Recognition of a bacterial YdhR family protein by a nanobody

Target, the YdhR family protein: MRAILVLWNLSSGSNATFEQLRDYLRNESIARFSAMPGLRQKTWISNPETGLWGAMYLFETAEQARELASHICTGRVAQLTGLVPATIEQFDVEAVTEGQHAGTGLLTIGLAR

Starting nanobody: QLQLVETGGGLVKPGGSLRLSCVVSGFNIRNFWMAWVRQAPGKELEWVSSIVIILDSTYYEDSVKGRFTISTDNAKNTLYLQMSSLKPEDTAVYYCARTKILGGPSDFEIEHWGQGTQVTVSS

Here is the predicted structure of the unmutated complex.
């Protein structure tokens, strides 16, 4: 299992807003990635104070993670923001666990806000 | 203020070489699709080459492959085009550009570009 972290820094010279990125997330991105073969999990993340938008992906194979990485700079976030990512890093997944509070409905599929 | 300043153009004989430089201020070239484009007299703007620094990926128009090399010095925020085996058809004003990708390396909008530098290949 392979993880990939992708972060865009909107402060680097983009007029795109977090609201536009949330609209893409809500209207297109969740459905698209929910249907993606080999994707085990995607967590969308942001820090508006530092201008960061991105995601952590968990893929079944390193090949699938490399395939995502090869297309990320022509993807919809790149088209919306006019940026390339500030960070693209891959990791071997050493372990995954859920805490004692990981009952039914702990994580809401879709928007966390 | 955002500036892209091209230098290194000039008159050169066929088969010669030139190195173009683009010094950028106001933004970090590492964060964008960066390109060289050119315009010959009476012709439309033509894409030459693009680079994505974070992927270490370079792209070239077919007629310049093997003759031109795009590169960067990220510490100096500078984009380069090394041109060799120059032909009269390479005569143009060369521009450094920050681009917004639409679908691929040659499918983009130019967001910002410089004043250009003249390259003339003539005997």
């Amino acid at each position: 299992m392979r993880a990939i972290l992708v972060l865009w820094n909107l402060s680097s010279g983009s007029n795109a807003t977090f609201e536009q990125l949330r609209d893409y997330l809500r209207n297109e991105s969740i459905a698209r990635f929910s249907a993606m073969p080999g994707l085990r999990q995607k967590t969308w993340i942001s820090n508006p104070e530092t201008g960061l938008w991105g995601a952590m992906y968990l893929f079944e194979t390193a090949e699938q993670a490399r395939e995502l990485a090869s297309h990320i700079c022509t993807g919809r976030v790149a088209q919306l923001t006019g940026l390339v990512p500030a960070t693209i890093e891959q990791f071997d997944v050493e372990a995954v666990t859920e805490g004692q509070h990981a009952g039914t409905g702990l994580l809401t599929i879709g928007l966390a806000r | 203020q955002l500036q892209l300043v091209e230098t290194g153009g000039g008159l050169v004989k066929p088969g010669g070489s030139l190195r173009l430089s683009c010094v950028v201020s106001g933004f970090n070239i590492r964060n964008f699709w960066m390109a060289w484009v050119r315009q010959a007299p009476g012709k439309e703007l033509e894409w030459v080459s693009s680079i994505v620094i974070i992927l270490d990926s370079t792209y070239y128009e077919d007629s310049v492959k093997g003759r031109f090399t795009i590169s960067t010095d990220n510490a100096k925020n500078t984009l380069y085009l090394q041109m060799s085996s120059l032909k009269p058809e390479d005569t143009a004003v060369y521009y450094c550009a920050r681009t917004k990708i639409l679908g691929g390396p040659s499918d983009f909008e130019i967001e910002h570009w410089g004043q250009g530098t003249q390259v003339t290949v003539s005997s």

The site comprised target loop residues Ser12, Gly13, Cys73, Thr74 and Gly82 to Pro85, a helical stretch around Gln79, and a strand from Ala86 to Ile88. The binder's CDR1 hydrogen-bonded to target Ser12, Cys73 and Val84, CDR2 lay against Cys73, Val84 and the strand, and CDR3 reached the helix. Residues are numbered sequentially along each chain, not by an antibody scheme. All structures and binding changes were computed, not measured. Each variant was made from the incumbent, the best design so far.

1. The model suggested that I101P had little effect on recognition of the target. In CDR3, proline kept isoleucine's contacts with target Thr74 and Ala78 but lost Gln79. Binder Lys100 gained packing against Gln79 and a hydrogen bond to its backbone, perhaps compensating. The starting design remained the incumbent.

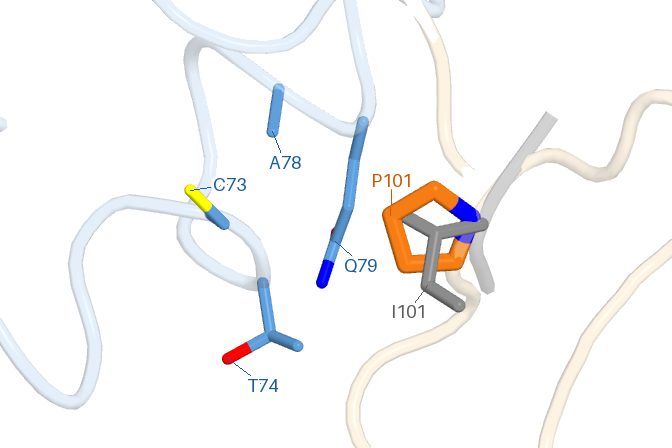
I101P, with the old side chain gray, the new one orange, and target Cys73, Thr74, Ala78 and Gln79 blue. Dashes in these pictures mark polar contacts in a single prediction; some don't hold up in repeat predictions, and the text doesn't count them.

2. With W33F/I54E/L102Q, binding was expected to decrease sharply, and the binder could not be placed reliably. Binder Trp33 had hydrogen-bonded to the target's Cys73 backbone, Ile54 had covered Val84 and the strand, and the Leu102 backbone had bonded to Gln79. Losing the indole donor or putting charge on a nonpolar patch could each have been costly.

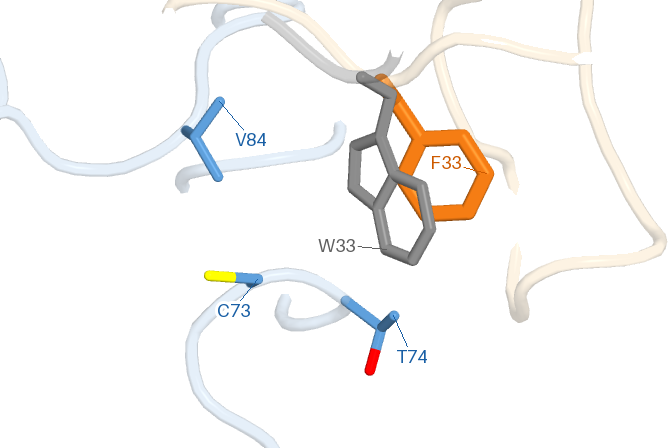
W33F beside target Cys73, Thr74 and Val84.

3. Edited by I101V, the binder was predicted to bind less strongly, with no dependable pose. The shorter valine may have been unable to span target Thr74, Ala78 and Gln79 as isoleucine had.

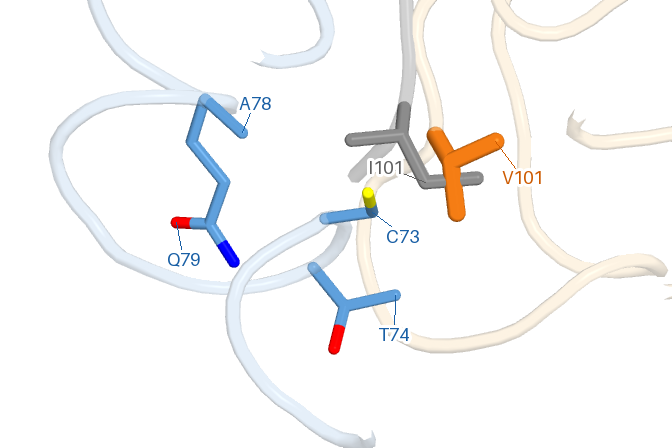
I101V beside target Thr74, Ala78 and Gln79.

4. The binder with I54V was a weaker predicted hit than the incumbent, and its placement was uncertain. Ile54 of CDR2 had rested on target Val84, Ala86, Thr87 and Ile88, and removing a carbon plausibly loosened that fit.

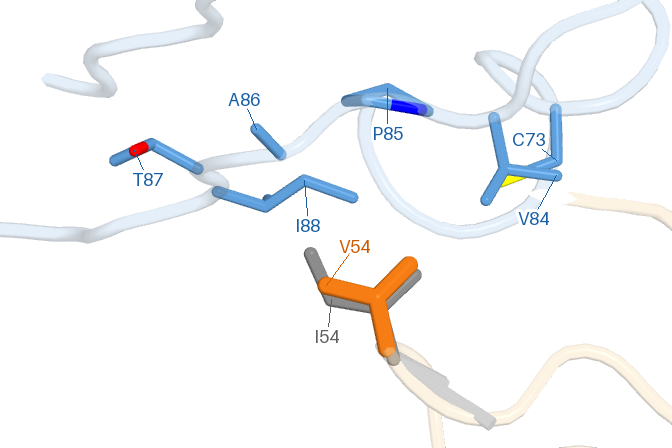
I54V with target Val84, Ala86, Thr87 and Ile88.

5. Per the model, binding after G103L moved steeply downward, leaving no reliable pose. Gly103 of CDR3 had only grazed target Thr74, so the loop may have needed its small size or backbone freedom.

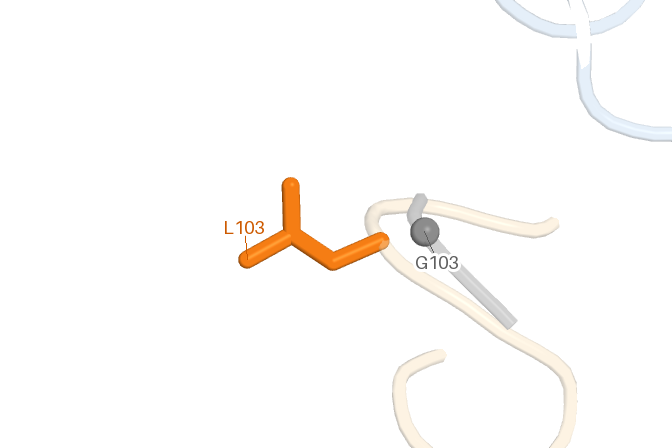
G103L, with no target residue close enough to draw.

6. The model suggested that L55V/D56N/I101P enhanced recognition, and this variant became the incumbent. In CDR2, Val55 kept leucine's contact with target Cys73, position 56 still had no steady partner, and Ile54 lost target Ile88. Pro101 again gave up target Gln79, whose backbone accepted a hydrogen bond from binder Lys100. Since I101P alone had been neutral, the gain probably involved a CDR2 replacement, though the contacts did not show how.

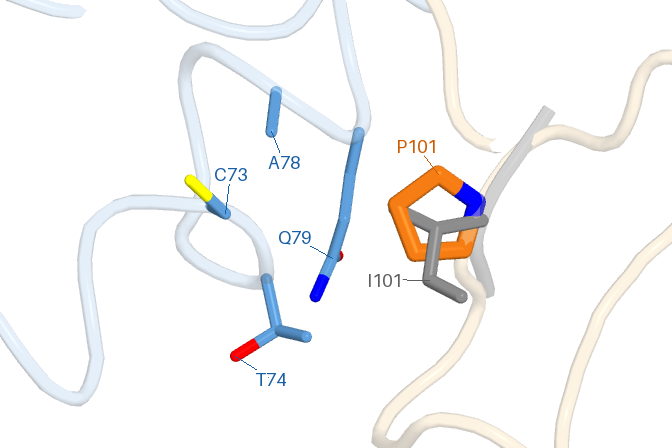
I101P beside target Thr74, Ala78 and Gln79.

7. Once F32L/G103N was introduced, binding was expected to fall far below the incumbent's, and no trustworthy complex emerged. Phe32 of CDR1 had lain against target Gly13, Gly82 and Leu83, while Gly103 had skimmed Thr74. Loss of either the ring or the glycine could have been responsible.

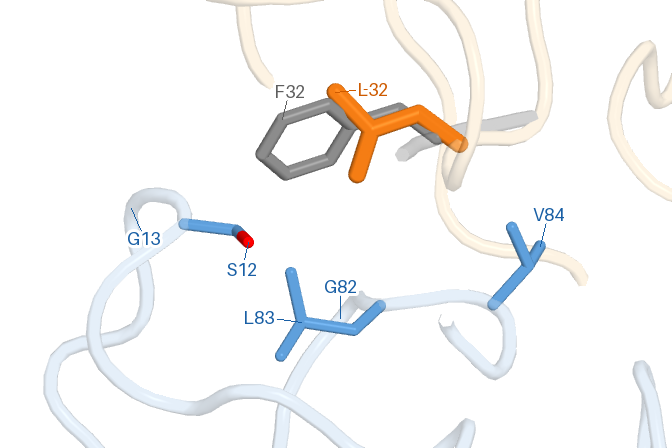
F32L, laid onto the earlier design's pose, with target Gly13, Gly82 and Leu83.

8. Edited by G103S/D107N, the binder was predicted to bind less strongly. Position 103 lost its faint touch on target Thr74, position 107 still made no steady contact, and binder Pro101 lost target Ala78, suggesting a shift in CDR3.

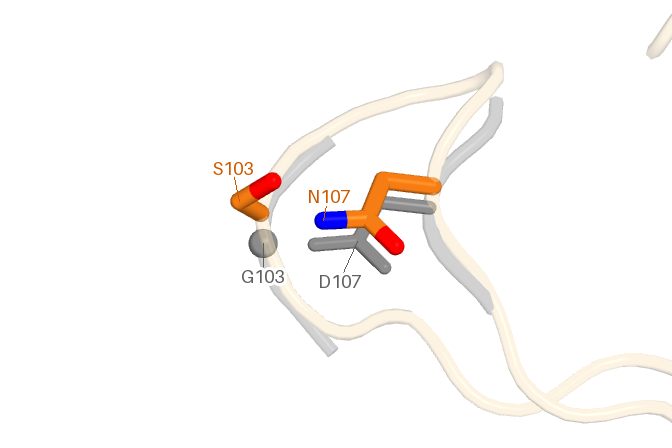
G103S/D107N, with no target residue within drawing range.

9. The binder with P105G/S106D was a stronger predicted hit and became the incumbent. Neither CDR3 position steadily touched the target before or after, but binder Ile54 regained target Ile88 and Pro101 regained Gln79. A more flexible or more acidic loop may have settled better, although the two replacements were not separated.

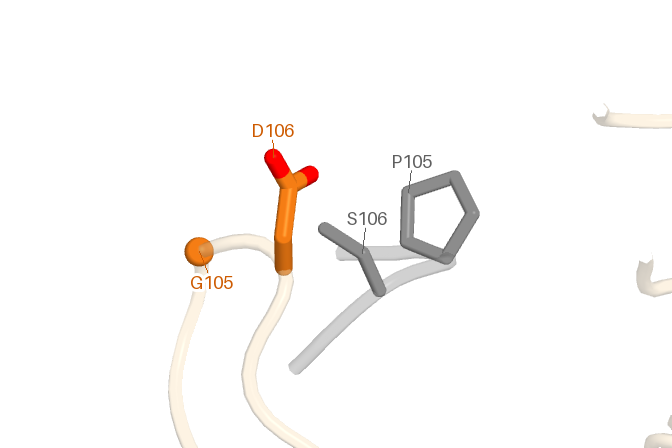
P105G/S106D, with the old binder laid onto the new pose and no target residue near enough to draw.

10. Per the model, binding after F32Y/V52A/P101L dropped steeply, and the pose became uncertain. All three positions had touched the target: Phe32 at Gly13, Gly82 and Leu83, Val52 at Cys73 and Val84, and Pro101 at Thr74 and the helix. An added hydroxyl, a cavity or lost rigidity might each have contributed.

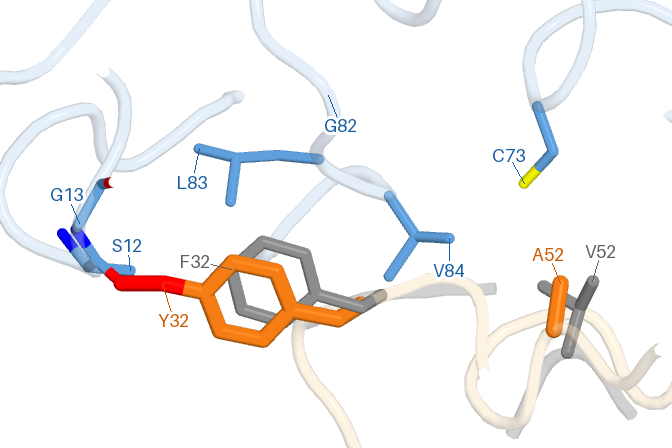
F32Y/V52A with target Gly13, Cys73, Gly82, Leu83 and Val84.

11. The model suggested that R30G/I54Q/K100S greatly hindered recognition, and it found no convincing placement. Binder Ile54 had packed against target Val84 and Ile88, and Lys100 against Gly82, while Arg30 had brushed Val84 and Ala86. A polar amide on the nonpolar patch was one plausible cause.

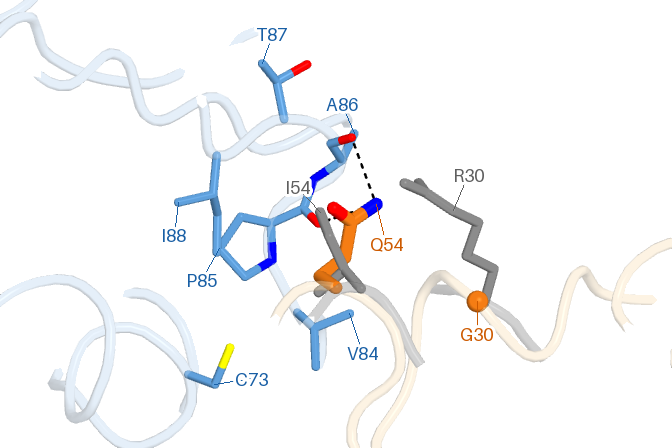
R30G/I54Q with target Val84, Ala86 and Ile88.

12. With F32Y/P101A/G104L, binding was expected to decrease sharply, and the binding mode was unresolved. The variant added a hydroxyl to the ring facing target Gly13 and Gly82, removed the proline lying against the helix, and enlarged a glycine that had grazed target Gln79. No single replacement could be blamed.

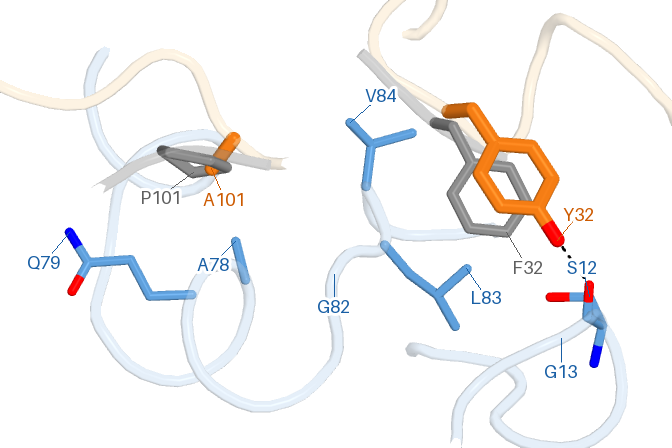
F32Y/P101A with target Gly13, Ala78, Gln79, Gly82 and Leu83.

13. Edited by R30W, the binder was predicted to bind less strongly. Arg30 of CDR1 had lightly touched target Val84 and Ala86, whereas tryptophan brushed only Val84. The large ring found no real packing at this edge of the site, though such faint contacts hardly explained the loss.

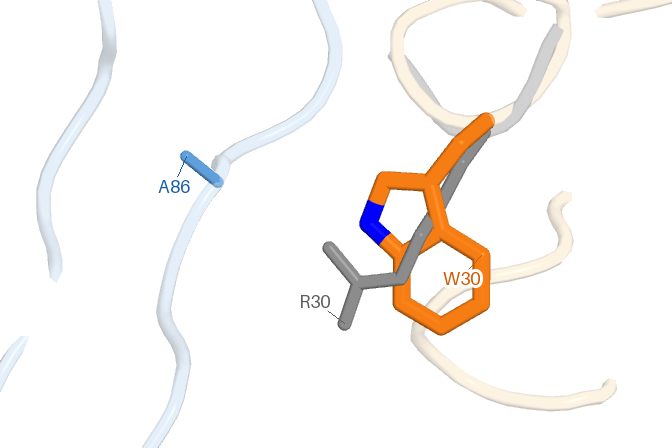
R30W beside target Ala86.

14. The binder with F32L alone was a far weaker predicted hit. Phenylalanine's packing on target Gly13, Gly82 and Leu83 gave way to glancing contacts with Ser12, Leu83 and Val84. Binder Phe27 now met target Ser12 and Gly13, and binder Arg98 hydrogen-bonded to the Gly13 backbone, without making up the loss. Glycines expose flat stretches of backbone, which probably suited an aromatic ring better than a branched chain.

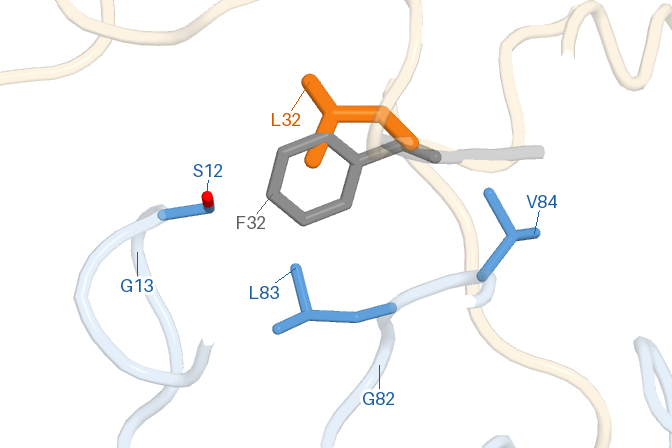
F32L with target Ser12, Gly13, Gly82, Leu83 and Val84.

15. Per the model, binding after T99L moved upward, making this variant the incumbent. Threonine and leucine alike only grazed target Gly82, so the contacts did not explain the gain. Leucine may have steadied the base of CDR3.

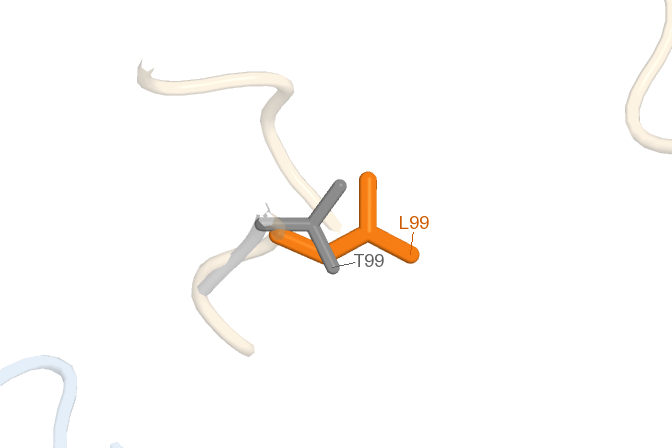
T99L, with no target residue close enough to draw.

16. The model suggested that I54M hindered recognition. Methionine kept target Val84 but exchanged Ile88 for Ala86. Together with I54V, this implied that the patch favored isoleucine's particular shape over nonpolar character alone.

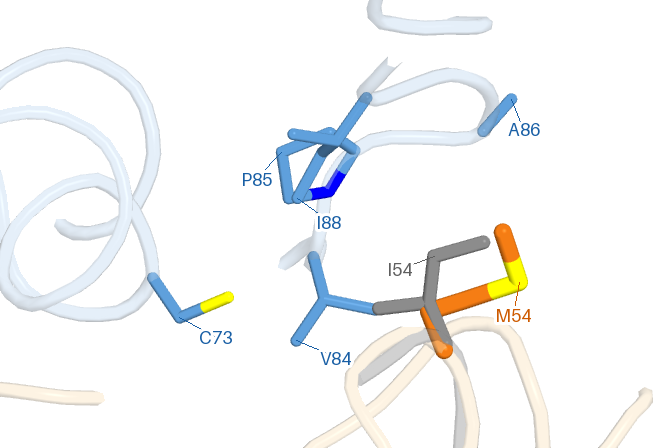
I54M with target Val84, Ala86 and Ile88.

17. Once F32V/R98T was introduced, binding was expected to decrease greatly. Val32 lost target Gly13 and merely skimmed Gly82, Leu83 and Val84, while Thr98 lost arginine's light touch on Gly13. The resemblance to F32L pointed to the missing ring, although R98T may have contributed.

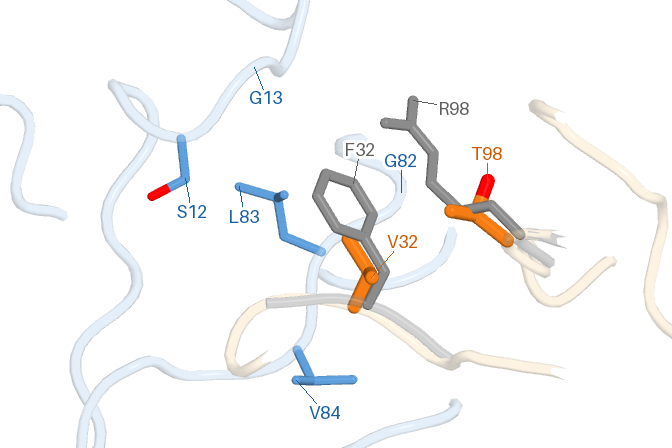
F32V/R98T with target Gly13, Gly82, Leu83 and Val84.

18. Edited by R30S/F32M, the binder was predicted to bind far less strongly and could not be positioned with confidence. Arg30 had only brushed target Val84, so the likelier cause was a flexible chain replacing the flat ring against target Gly13, Gly82 and Leu83.

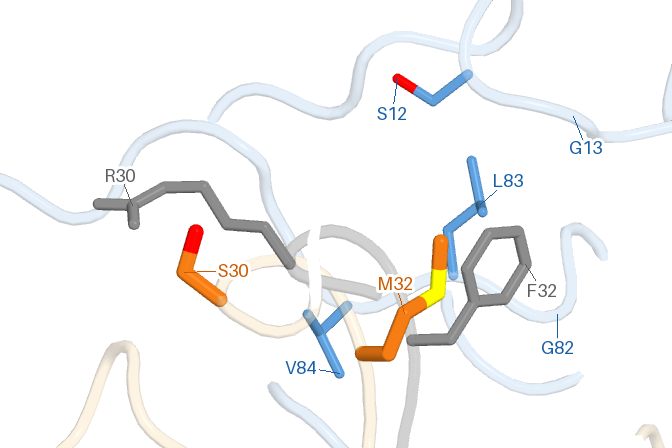
R30S/F32M with target Gly13, Gly82, Leu83 and Val84.

19. The binder with N31Q/V52N/P101F was a far weaker predicted hit, without a credible pose. Binder Asn31 had hydrogen-bonded to target Ser12 and, backbone to backbone, to Val84. A longer amide there, a polar group against target Cys73 and Val84, or a bulky ring against the helix could each have disturbed the fit.

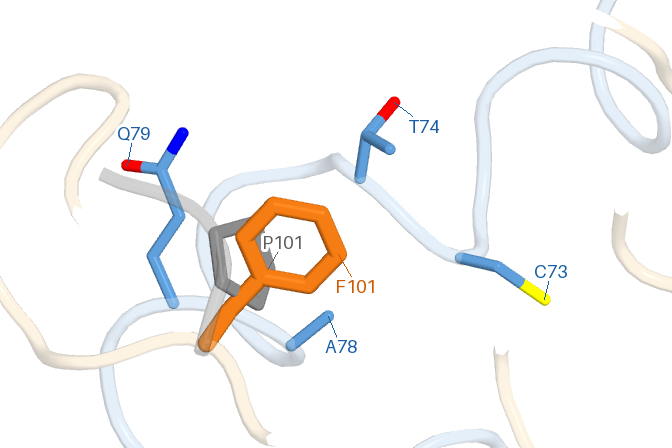
P101F beside target Thr74, Ala78 and Gln79.

The best design was variant 15, which carried L55V/D56N/T99L/I101P/P105G/S106D. It was predicted to bind far better than the starting nanobody, and its interface was modelled with moderate confidence.

Final sequence: QLQLVETGGGLVKPGGSLRLSCVVSGFNIRNFWMAWVRQAPGKELEWVSSIVIIVNSTYYEDSVKGRFTISTDNAKNTLYLQMSSLKPEDTAVYYCARLKPLGGGDDFEIEHWGQGTQVTVSS

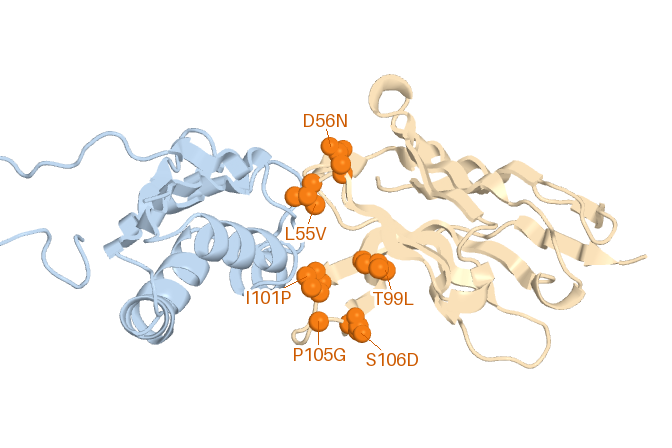
The final complex, with the target pale blue, the binder pale orange and side chains that differ from the start as orange spheres.

Against this target, the predictions favored a binder that kept its CDR1 contacts: Asn31 bonding to target Ser12 and Val84, the flat ring of Phe32 against Gly13, Gly82 and Leu83, and Trp33 bonding to the Cys73 backbone while covering Thr74 and Val84. In CDR2 they favored branched nonpolar side chains, with valines at 52 and 55 against target Cys73 and isoleucine at 54 across Val84 and Ile88. In CDR3 they favored Lys100 against target Gly82 and proline at 101 against Thr74 and the helix, although isoleucine had served about as well there in the starting design.

The predicted gains came with conservative changes at the interface and replacements at binder positions with little or no target contact. The predictions disfavored removing the ring at 32, valine or methionine at 54, valine at 101, and tryptophan at 30. Every variant that replaced Gly103, put tyrosine at 32, or made 52 or 54 polar also fared worse, though among those replacements only G103L was examined alone.